# Reading a minibinder interface, side chain by side chain

An arginine closes the target chain, offering a positive charge, hydrogen-bond donors and a long stem for other side chains to lean on. The target is a stretch of bacterial acyl-[acyl-carrier-protein]--UDP-N-acetylglucosamine O-acyltransferase, and its partner is an 87-residue minibinder. All structures and binding outcomes here come from computational prediction, and none has been measured in the laboratory.

Target sequence: MTTHQTSIISNNATIGGNVSIGQFTTIYDNVIIGDNVTIEGYCEIGVSNNLSEGLPLYIGNNSHIRSHSIFYEGSKFEEGLVTGHRVTVREKTAAEKICR

Starting binder: DHEYLVIISPGMIEASVKFKNKKGNDIFVVAQANKDGDKWPVAIEVFRNNEEIAESEAVIDNSGKLSDEEVVEKLMDILDELIAKYN

Structure prediction before any mutation:
Amino acid sequence: MTTHQTSIISNNATIGGNVSIGQFTTIYDNVIIGDNVTIEGYCEIGVSNNLSEGLPLYIGNNSHIRSHSIFYEGSKFEEGLVTGHRVTVREKTAAEKICR
Amino acid sequence: DHEYLVIISPGMIEASVKFKNKKGNDIFVVAQANKDGDKWPVAIEVFRNNEEIAESEAVIDNSGKLSDEEVVEKLMDILDELIAKYN
């Protein structure tokens, strides 16, 4: 795991192999991160929310979350989630794949 | 055909697409509409091999109170134009 000295990573989070976490990013307690994940700087990952009902935030393998994003606990993203900057994800959100 | 990824959240809707262009570069195009009144700003970003190479803006007219699905269609239409431009 590659981190920055200004990142804050909870000991309660589960984090896989080959994970990169940028500067000023916080990984909260109820978070599960797979392998080969990049989380850029200035993110809040796994923010607590009563509406999540205790469900964790899952970020699957090979995901890339761009900077200044906020992810609440309570959502599950399978592999390959890629985002732009400044995404806000509330509880019980899923990414939908659409072919056209 | 292309596979689009869509995230719907209370404050924004984001659609994106990844493809390999004719030169073999990995292109990632993102359009994010921010829910704000009647005219929603759309931030558009283009990445080549994970490096941002372009930014632009659009507006979705929501005065008619579009459904999430209608907004997604508009975002994917924007992405289709960008796919053609950066292919």
């Amino acid at each position: 795991m590659t981190t920055h000295q200004t990142s804050i990573i909870s000991n309660n989070a589960t984090i896989g192999g080959n994970v990169s976490i940028g500067q000023f990013t916080t990984i909260y307690d109820n978070v599960i991160i797979g392998d080969n994940v990049t989380i850029e700087g200035y993110c809040e990952i796994g923010v607590s929310n009563n509406l999540s009902e205790g469900l964790p935030l899952y970020i699957g393998n090979n995901s890339h979350i761009r900077s200044h994003s906020i992810f609440y606990e309570g959502s599950k993203f399978e592999e390959g989630l890629v985002t732009g900057h400044r995404v806000t994800v509330r509880e019980k959100t899923a990414a939908e794949k659409i072919c056209r | 055909d292309h596979e689009y990824l869509v995230i719907i959240s209370p404050g924004m809707i984001e659609a994106s697409v990844k493809f390999k262009n004719k030169k073999g570069n990995d292109i990632f195009v993102v359009a994010q509409a921010n829910k704000d009144g009647d005219k929603w700003p759309v931030a558009i970003e283009v990445f080549r091999n994970n490096e941002e190479i372009a930014e632009s803006e659009a507006v979705i007219d929501n005065s008619g109170k579009l459904s999430d699905e209608e907004v997604v269609e508009k975002l994917m239409d924007i992405l289709d134009e960008l796919i053609a431009k950066y292919n």

The binder's first strand pairs with the target's last, its neighboring strands face the target loop around Gly84, and its helix meets that terminal arginine, Arg100. Each design makes substitutions in the best binder so far and is compared with it.

## 1. Asp1Ser

The binder's first residue, Asp1, only grazes target Arg100. What happens when a small, neutral serine takes its place?

Result: The substitution is predicted to strengthen binding greatly and is carried forward. Ser1 also just brushes Arg100. Elsewhere, binder Glu45 gains contact with target His85, while binder Leu5 leaves target Ala95. These shifts do not explain so large a gain.

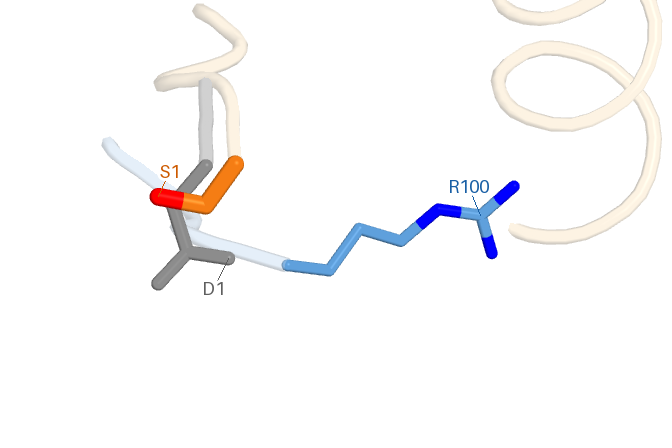
Asp1Ser beside target Arg100, with the old side chain gray, the new one orange and target residues blue. In every panel, a dashed line is a polar contact in that particular model; some don't hold up in repeat predictions, and the text doesn't count them.

## 2. Glu3Asp/Gln32Tyr

Glu3, in the first strand, rests against target Lys97 and Cys99. Gln32, in the third, hydrogen-bonds to the backbone of target His85. How does a shorter acid fare together with an aromatic ring?

Result: The design scores far below the best so far. Asp3 keeps only Lys97. Tyr32 preserves the His85 bond, but binder Glu14 and Val30 lose target Gly84. The ring may crowd that loop, although this pair alone cannot separate the substitutions.

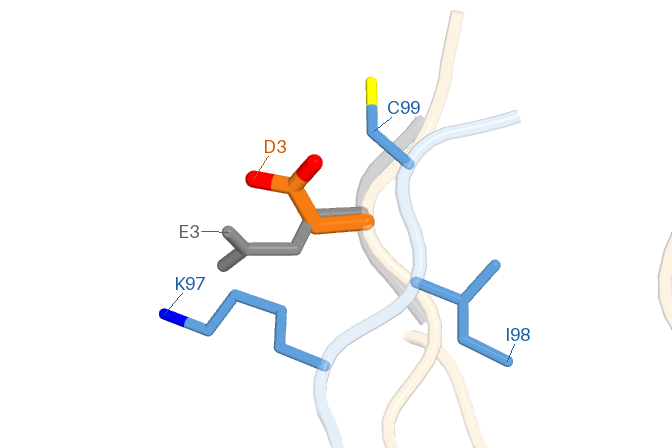
Glu3Asp with target Lys97, Ile98 and Cys99.

## 3. Glu3Lys

Glu3 lies along target Lys97 and Cys99. What does reversing its charge do?

Result: Predicted binding is essentially unchanged, and Glu3 stays. Lys3 touches Cys99 but no longer Lys97, suggesting that neither this contact nor the negative charge contributes much.

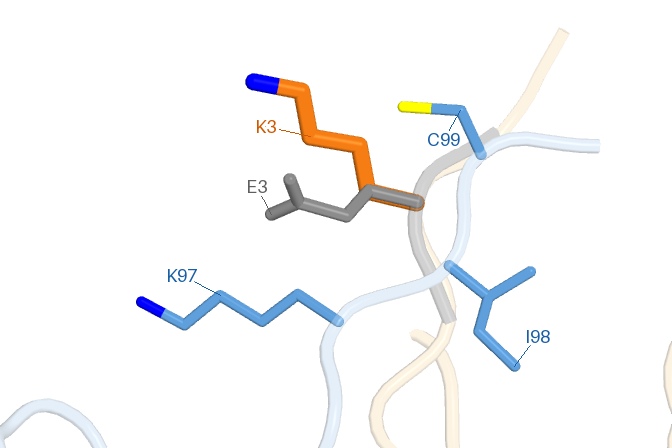
Glu3Lys with target Lys97, Ile98 and Cys99.

## 4. Asn50Leu/Glu52Gln

Asn50, in a binder loop, hydrogen-bonds to target Arg66, while Glu52, in the fifth strand, skims target His85. What follows from making one nonpolar and the other neutral?

Result: The pair is predicted to bind much worse. Leu50 only brushes target His64 and Arg66, and Gln52 remains marginal. Binder Ser9 also trades target Thr93 for the backbone of Thr88. Leucine cannot accept a hydrogen bond from arginine, a plausible cost, but neither substitution is isolated.

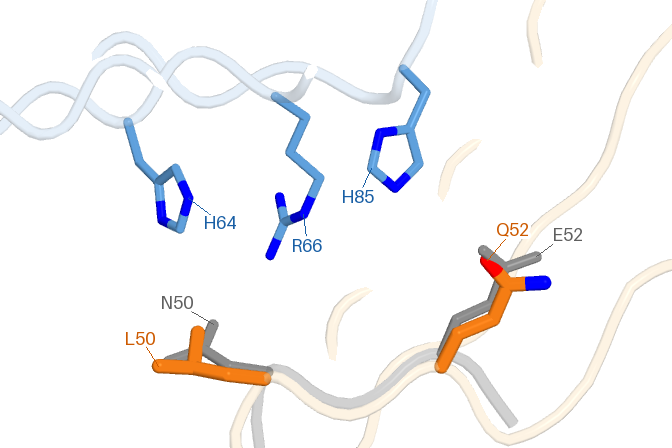
Asn50Leu/Glu52Gln with target His64, Arg66 and His85.

## 5. Asn50Asp/Asn62Asp

Asn50 has its hydrogen bond to target Arg66, whereas Asn62, in another loop, has no lasting target contact. What if both amides become acids?

Result: The design scores about level with the best so far and is not kept. Asp50 forms a salt bridge with Arg66, and Asp62 stays out of contact. The bridge may be worth little more than the hydrogen bond it replaces.

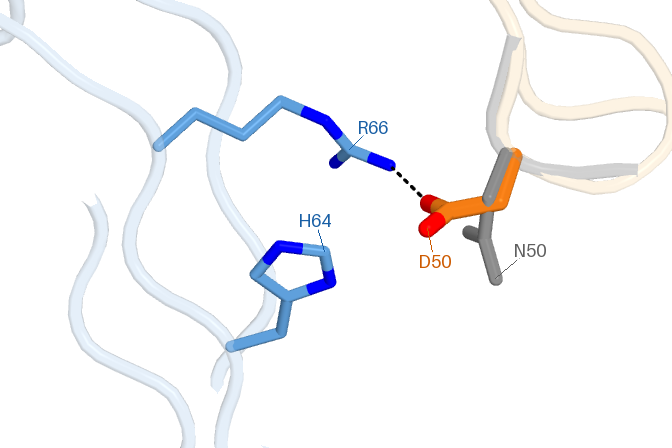
Asn50Asp with target His64 and Arg66.

## 6. Tyr4Glu

Tyr4, in the first strand, pairs its backbone with target Ile98 and leans against Arg100. How does an acid compare with a ring beside that arginine?

Result: The predicted effect is negative. Glu4 keeps the backbone bond, touches Ile98 and Arg100, and forms a salt bridge with the latter. However, binder His2 loses its backbone bond to Arg100, and binder Glu3 loses target Lys97 and Cys99. Tyrosine probably steadies this end of the strand better.

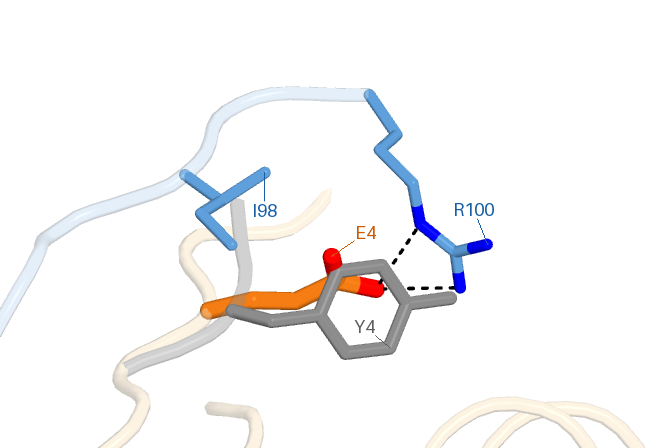
Tyr4Glu with target Ile98 and Arg100.

## 7. Ile7Tyr/Asn50Asp

Ile7, in the first strand, touches target Leu81, and Asn50 hydrogen-bonds to target Arg66. What comes of a larger side chain at the first site and an acid at the second?

Result: This design is predicted to bind better, and both substitutions are carried forward. Tyr7 nestles against target Phe77, Leu81 and Ala95 and hydrogen-bonds to the backbone of Val82. Asp50 bridges to Arg66, and binder Gln32 adds a bond to the target Arg86 backbone. Since Asp50 brought no evident gain in design 5, the likelier contributor is tyrosine, whose ring covers nonpolar surface while its hydroxyl can reach a polar partner.

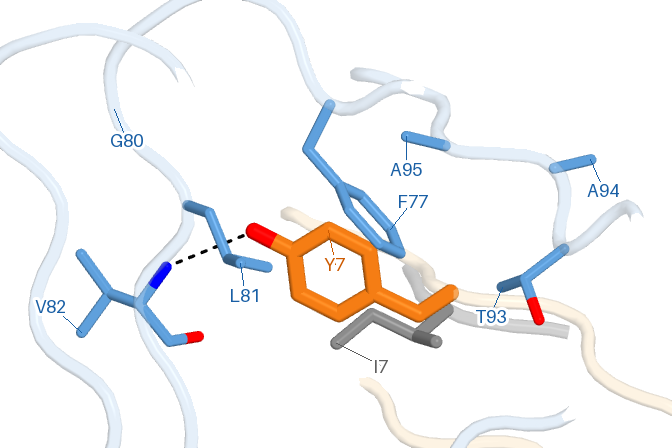
Ile7Tyr among target Phe77, Leu81, Val82 and Ala95.

## 8. Phe28Leu/Phe47His

Phe28, in the third strand, lies against target Arg66, Val82 and Thr83. Phe47, in the fourth, meets target Arg66 and His85. How do leucine and histidine serve in these places?

Result: Together they are predicted to weaken binding. Leu28 retains only Val82 and His47 only Arg66, while binder Gln32 loses its bond to target Arg86. The phenyl rings probably cover this surface more fully, though their separate shares are unknown.

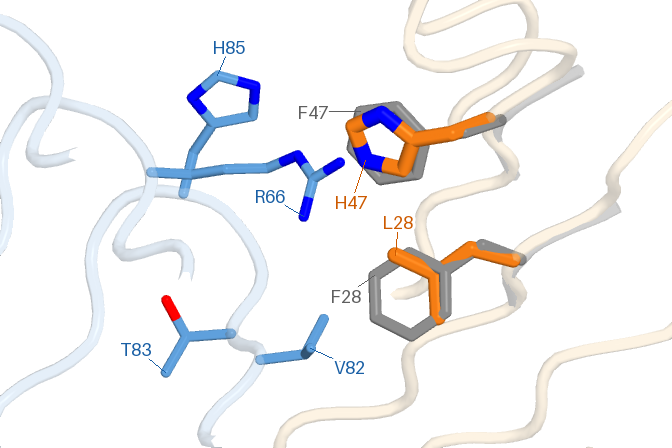
Phe28Leu/Phe47His with target Arg66, Val82, Thr83 and His85.

## 9. Pro10Gly/Met76Ile

Pro10, in the loop after the first strand, rests on target Arg90. Met76, in the helix, touches target Ile98 and Arg100 and bonds to the latter through its backbone. What do a flexible glycine and a branched isoleucine do here?

Result: The design scores below the best so far. Gly10 has no stable target contact, and Ile76 keeps its packing without the hydrogen bond. Binder Tyr7 loses target Phe77 and Val82. A looser loop could disturb the strand, but either substitution may be responsible.

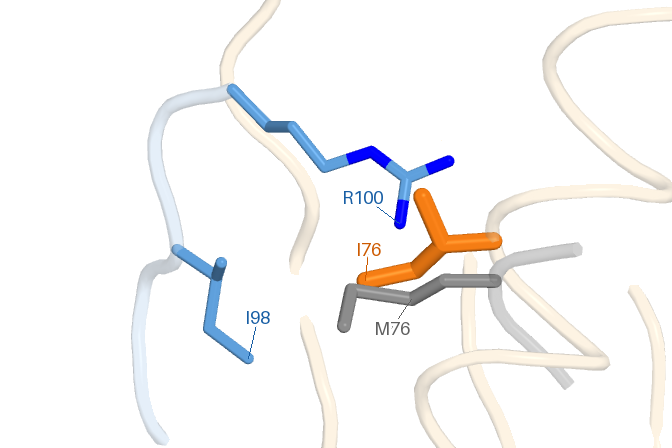
Met76Ile with target Ile98 and Arg100.

## 10. Glu14Tyr

Glu14, in the second strand, hydrogen-bonds to the backbone of target Gly84. What happens with tyrosine facing this loop?

Result: Predicted binding weakens sharply. Tyr14 bonds to the backbones of target Val82 and Gly84 and touches Thr83 and Val87. Meanwhile, binder Tyr7 loses its Val82 bond and binder Val30 leaves Gly84. The new ring seems to make its contacts at its neighbors' expense.

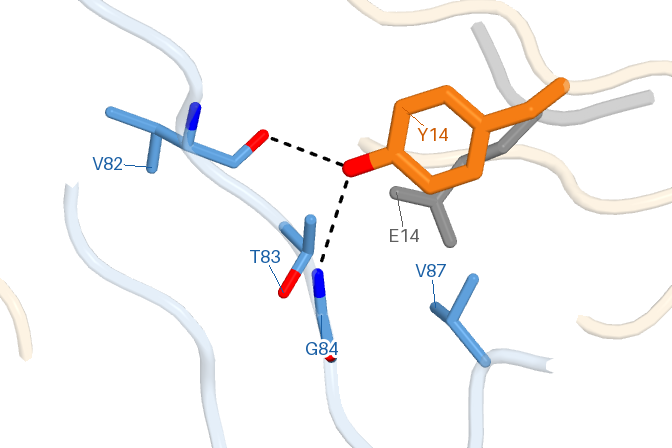
Glu14Tyr with target Val82, Thr83, Gly84 and Val87.

## 11. Asp80Glu

Asp80, on the binder helix, forms a salt bridge with target Arg100. Does the length of this acid matter?

Result: The predicted effect is negligible, so Asp80 remains. Glu80 makes the same bridge, presumably because the flexible arginine can accommodate either reach.

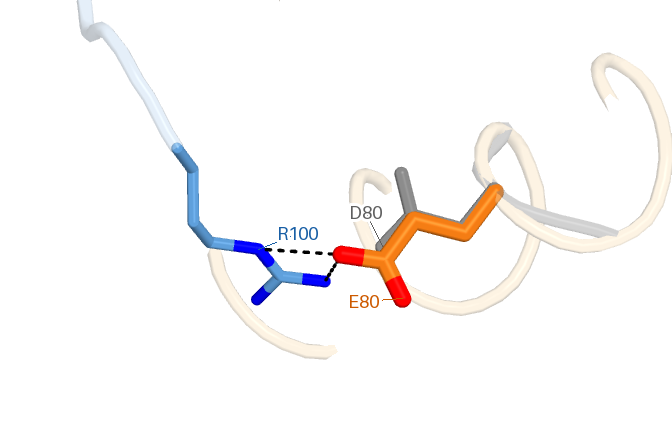
Asp80Glu beside target Arg100.

## 12. Gln32Leu

Gln32 now hydrogen-bonds to the backbones of target His85 and Arg86 and touches Val87. How does a nonpolar side chain of similar size fare?

Result: It scores far below the best design so far. Leu32 keeps Val87 but loses the hydrogen bonds, and binder Glu14 and Val30 lose target Gly84, as in design 2. Glutamine's slender shape and amide together appear to seat the loop in a way that neither leucine nor tyrosine matches.

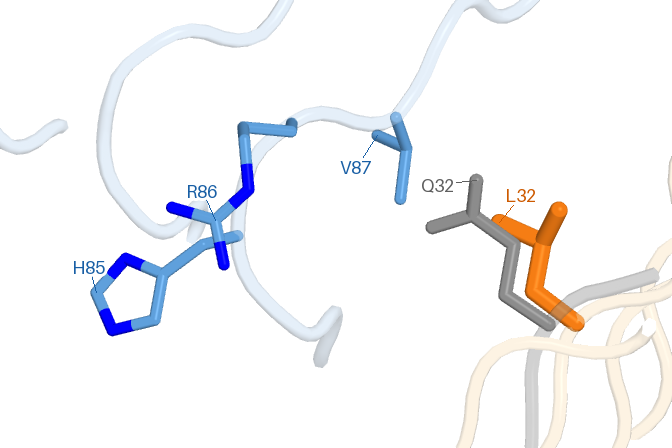
Gln32Leu with target His85, Arg86 and Val87.

## 13. Pro10Ile/Glu14Asp

Pro10 touches target Arg90, and Glu14 reaches the backbone of target Gly84. What if the proline becomes isoleucine while the acid is shortened?

Result: The predicted effect is strongly negative. Ile10 still meets Arg90, but Asp14 has no persistent target contact. Binder Lys18 loses target Val82, and binder Val30 loses Gly84. Aspartate may be too short where tyrosine was too bulky, though removing proline could also contribute.

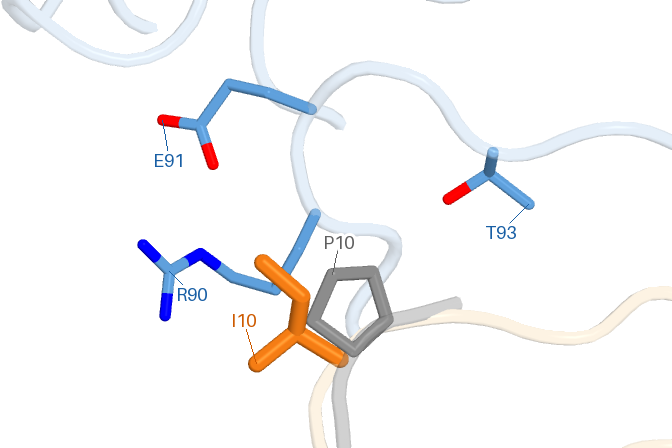
Pro10Ile with target Arg90, Glu91 and Thr93.

## 14. Pro10Gly/Phe47Tyr

Pro10 sits against target Arg90, and Phe47 against target Arg66 and His85. How does glycine in the loop combine with a hydroxyl on the ring?

Result: The combination is predicted to bind worse. Gly10 hardly reaches Arg90, while Tyr47 keeps Arg66 and hydrogen-bonds to His85. Binder Tyr7 loses target Phe77 and Val82, just as in design 9. That repetition casts suspicion on the shared glycine without isolating it.

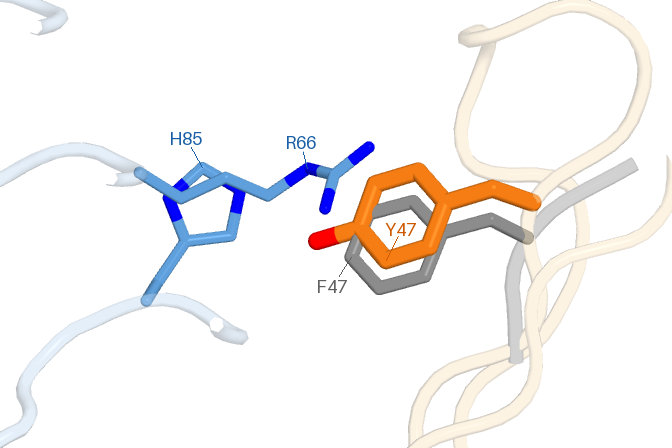
Phe47Tyr with target Arg66 and His85.

## 15. Ser9Gln/Met12Val

Ser9, in the first strand, hydrogen-bonds to the target Arg90 backbone and to Thr93, which it also lies against. Met12, in the second, grazes target Val87, Thr88 and Val89. What follows from lengthening one and shortening the other?

Result: The pair is predicted to weaken binding greatly. Gln9 keeps serine's partners and adds Thr88 and Val89, while Val12 falls out of contact. Binder Ile8 loses its backbone bond to target Ala94, and binder Pro10 leaves Arg90. Glutamine may wedge the strands apart, although Val12 could share the cost.

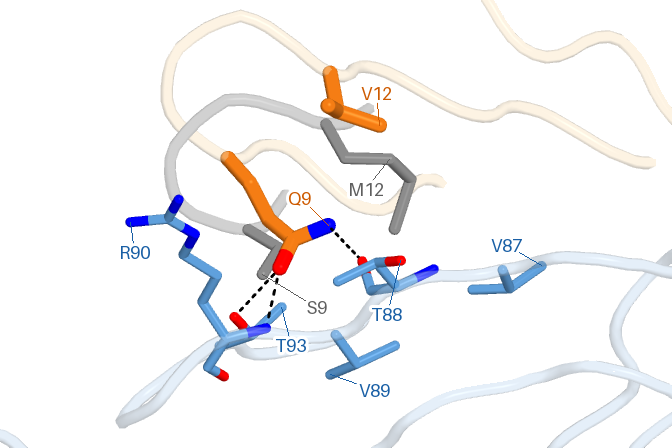
Ser9Gln/Met12Val with target Val87, Thr88, Val89, Arg90 and Thr93.

## 16. Glu55Asp

Glu55, in the fifth strand, forms a salt bridge with target Arg86. What does a shorter acid do here?

Result: The design scores about the same, and Glu55 is retained. Asp55 makes no steady contact, so this bridge seems dispensable, perhaps because binder Glu45 also pairs with Arg86.

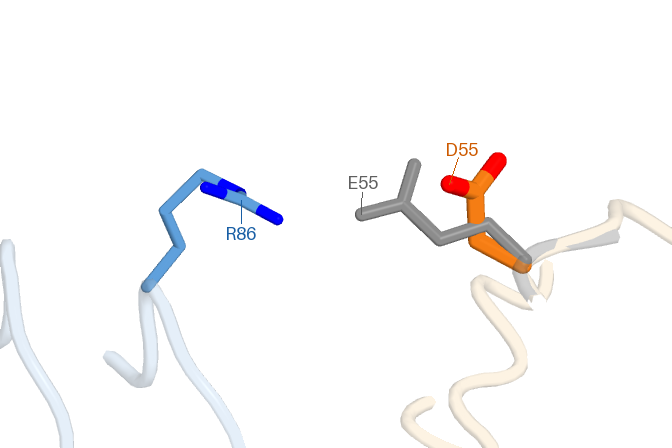
Glu55Asp near target Arg86.

## 17. Val6Asn

Val6, in the first strand, pairs its backbone with target Glu96 and presses against Ile98. How does a polar amide behave in its place?

Result: Asn6 is predicted to bind far worse. The backbone bond survives, but the Ile98 contact disappears, and binder Tyr7 loses target Phe77 and Val82. Valine is nonpolar and favors strands, so it probably both covers Ile98 and positions its neighbor.

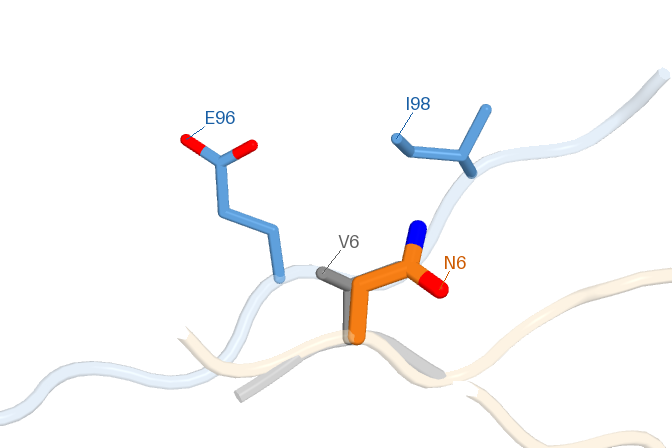
Val6Asn with target Glu96 and Ile98.

## 18. Glu3Asp

Glu3 still touches target Lys97 and Cys99. What does aspartate do here on its own?

Result: Predicted binding hardly moves, and Glu3 stays. Asp3 gives up Cys99 and forms a salt bridge with Lys97. Although the surrounding binder has since changed, this points to Gln32Tyr as the main cost in design 2.

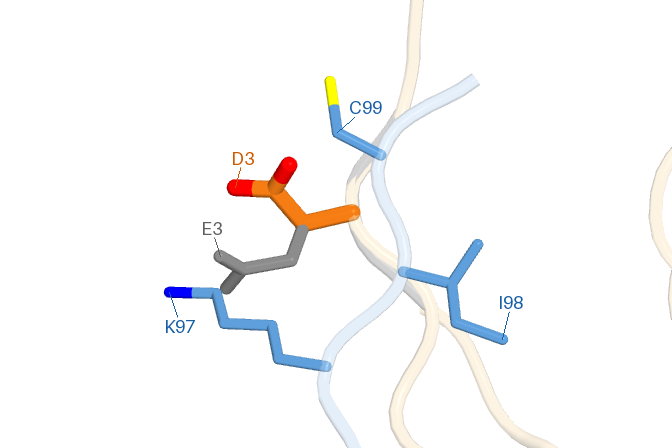
Glu3Asp with target Lys97, Ile98 and Cys99.

## 19. Ser9Ile

Ser9 hydrogen-bonds to target Thr93 and the Arg90 backbone. What happens with a branched, nonpolar side chain there?

Result: The design scores far below the best so far. Ile9 touches Thr93 without either hydrogen bond, and binder Tyr7 loses target Phe77 and Val82. Taken with design 15, this suggests that the position needs a side chain both small and polar.

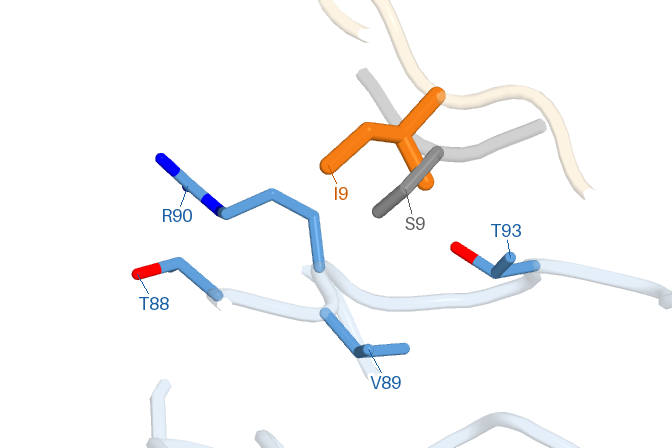
Ser9Ile with target Thr88, Val89, Arg90 and Thr93.

## What this target wants from a binder

The best design overall is design 7, carrying Asp1Ser/Ile7Tyr/Asn50Asp. It is predicted to bind far better than the starting binder, and its interface is modelled with confidence.

Final binder: SHEYLVYISPGMIEASVKFKNKKGNDIFVVAQANKDGDKWPVAIEVFRNDEEIAESEAVIDNSGKLSDEEVVEKLMDILDELIAKYN

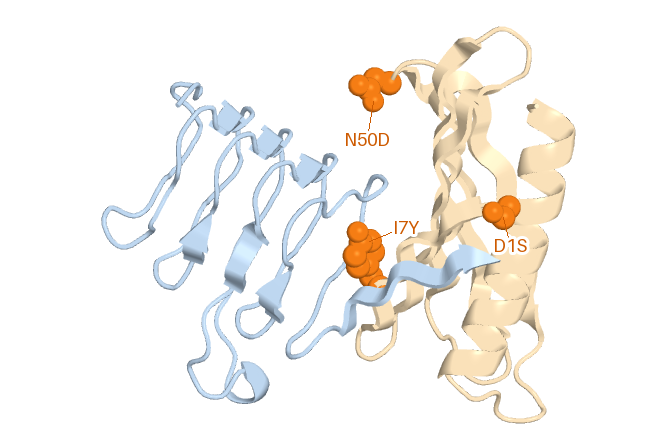
The whole final complex, with the target pale blue, the binder pale orange and side chains that differ from the start as orange spheres.

The predictions favor a well-seated first strand, with binder residues 2, 4, 6 and 8 pairing along the target backbone from Arg100 to Ala94. They prefer a ring at position 4 against target Arg100, a branched nonpolar residue at 6 against Ile98, and a small polar one at 9 beside Thr93. Tyrosine at 7 appears to suit the target patch of Phe77, Leu81 and Ala95, and proline at 10 may steady the arrangement. Serine is strongly preferred to aspartate at position 1, for reasons the contacts leave open.

Along the target loop from Val82 to Val87, the predictions favor binder Glu14 and Gln32, long polar side chains that reach the backbone without crowding it. Paired substitutions also lend support to phenylalanine at 28 and 47 and to a hydrogen-bond acceptor at 50, facing target Arg66.

Binder acids at 73, 77 and 80 surround target Arg100, but new salt bridges bring no clear predicted gain by themselves, and positions 3, 55 and 80 tolerate the substitutions tried. The changes to avoid, on these predictions, are extra bulk at 9, 14 or 32, the loss of their backbone-directed hydrogen bonds, and any new contact that comes at the price of strand pairing or of Tyr7's fit.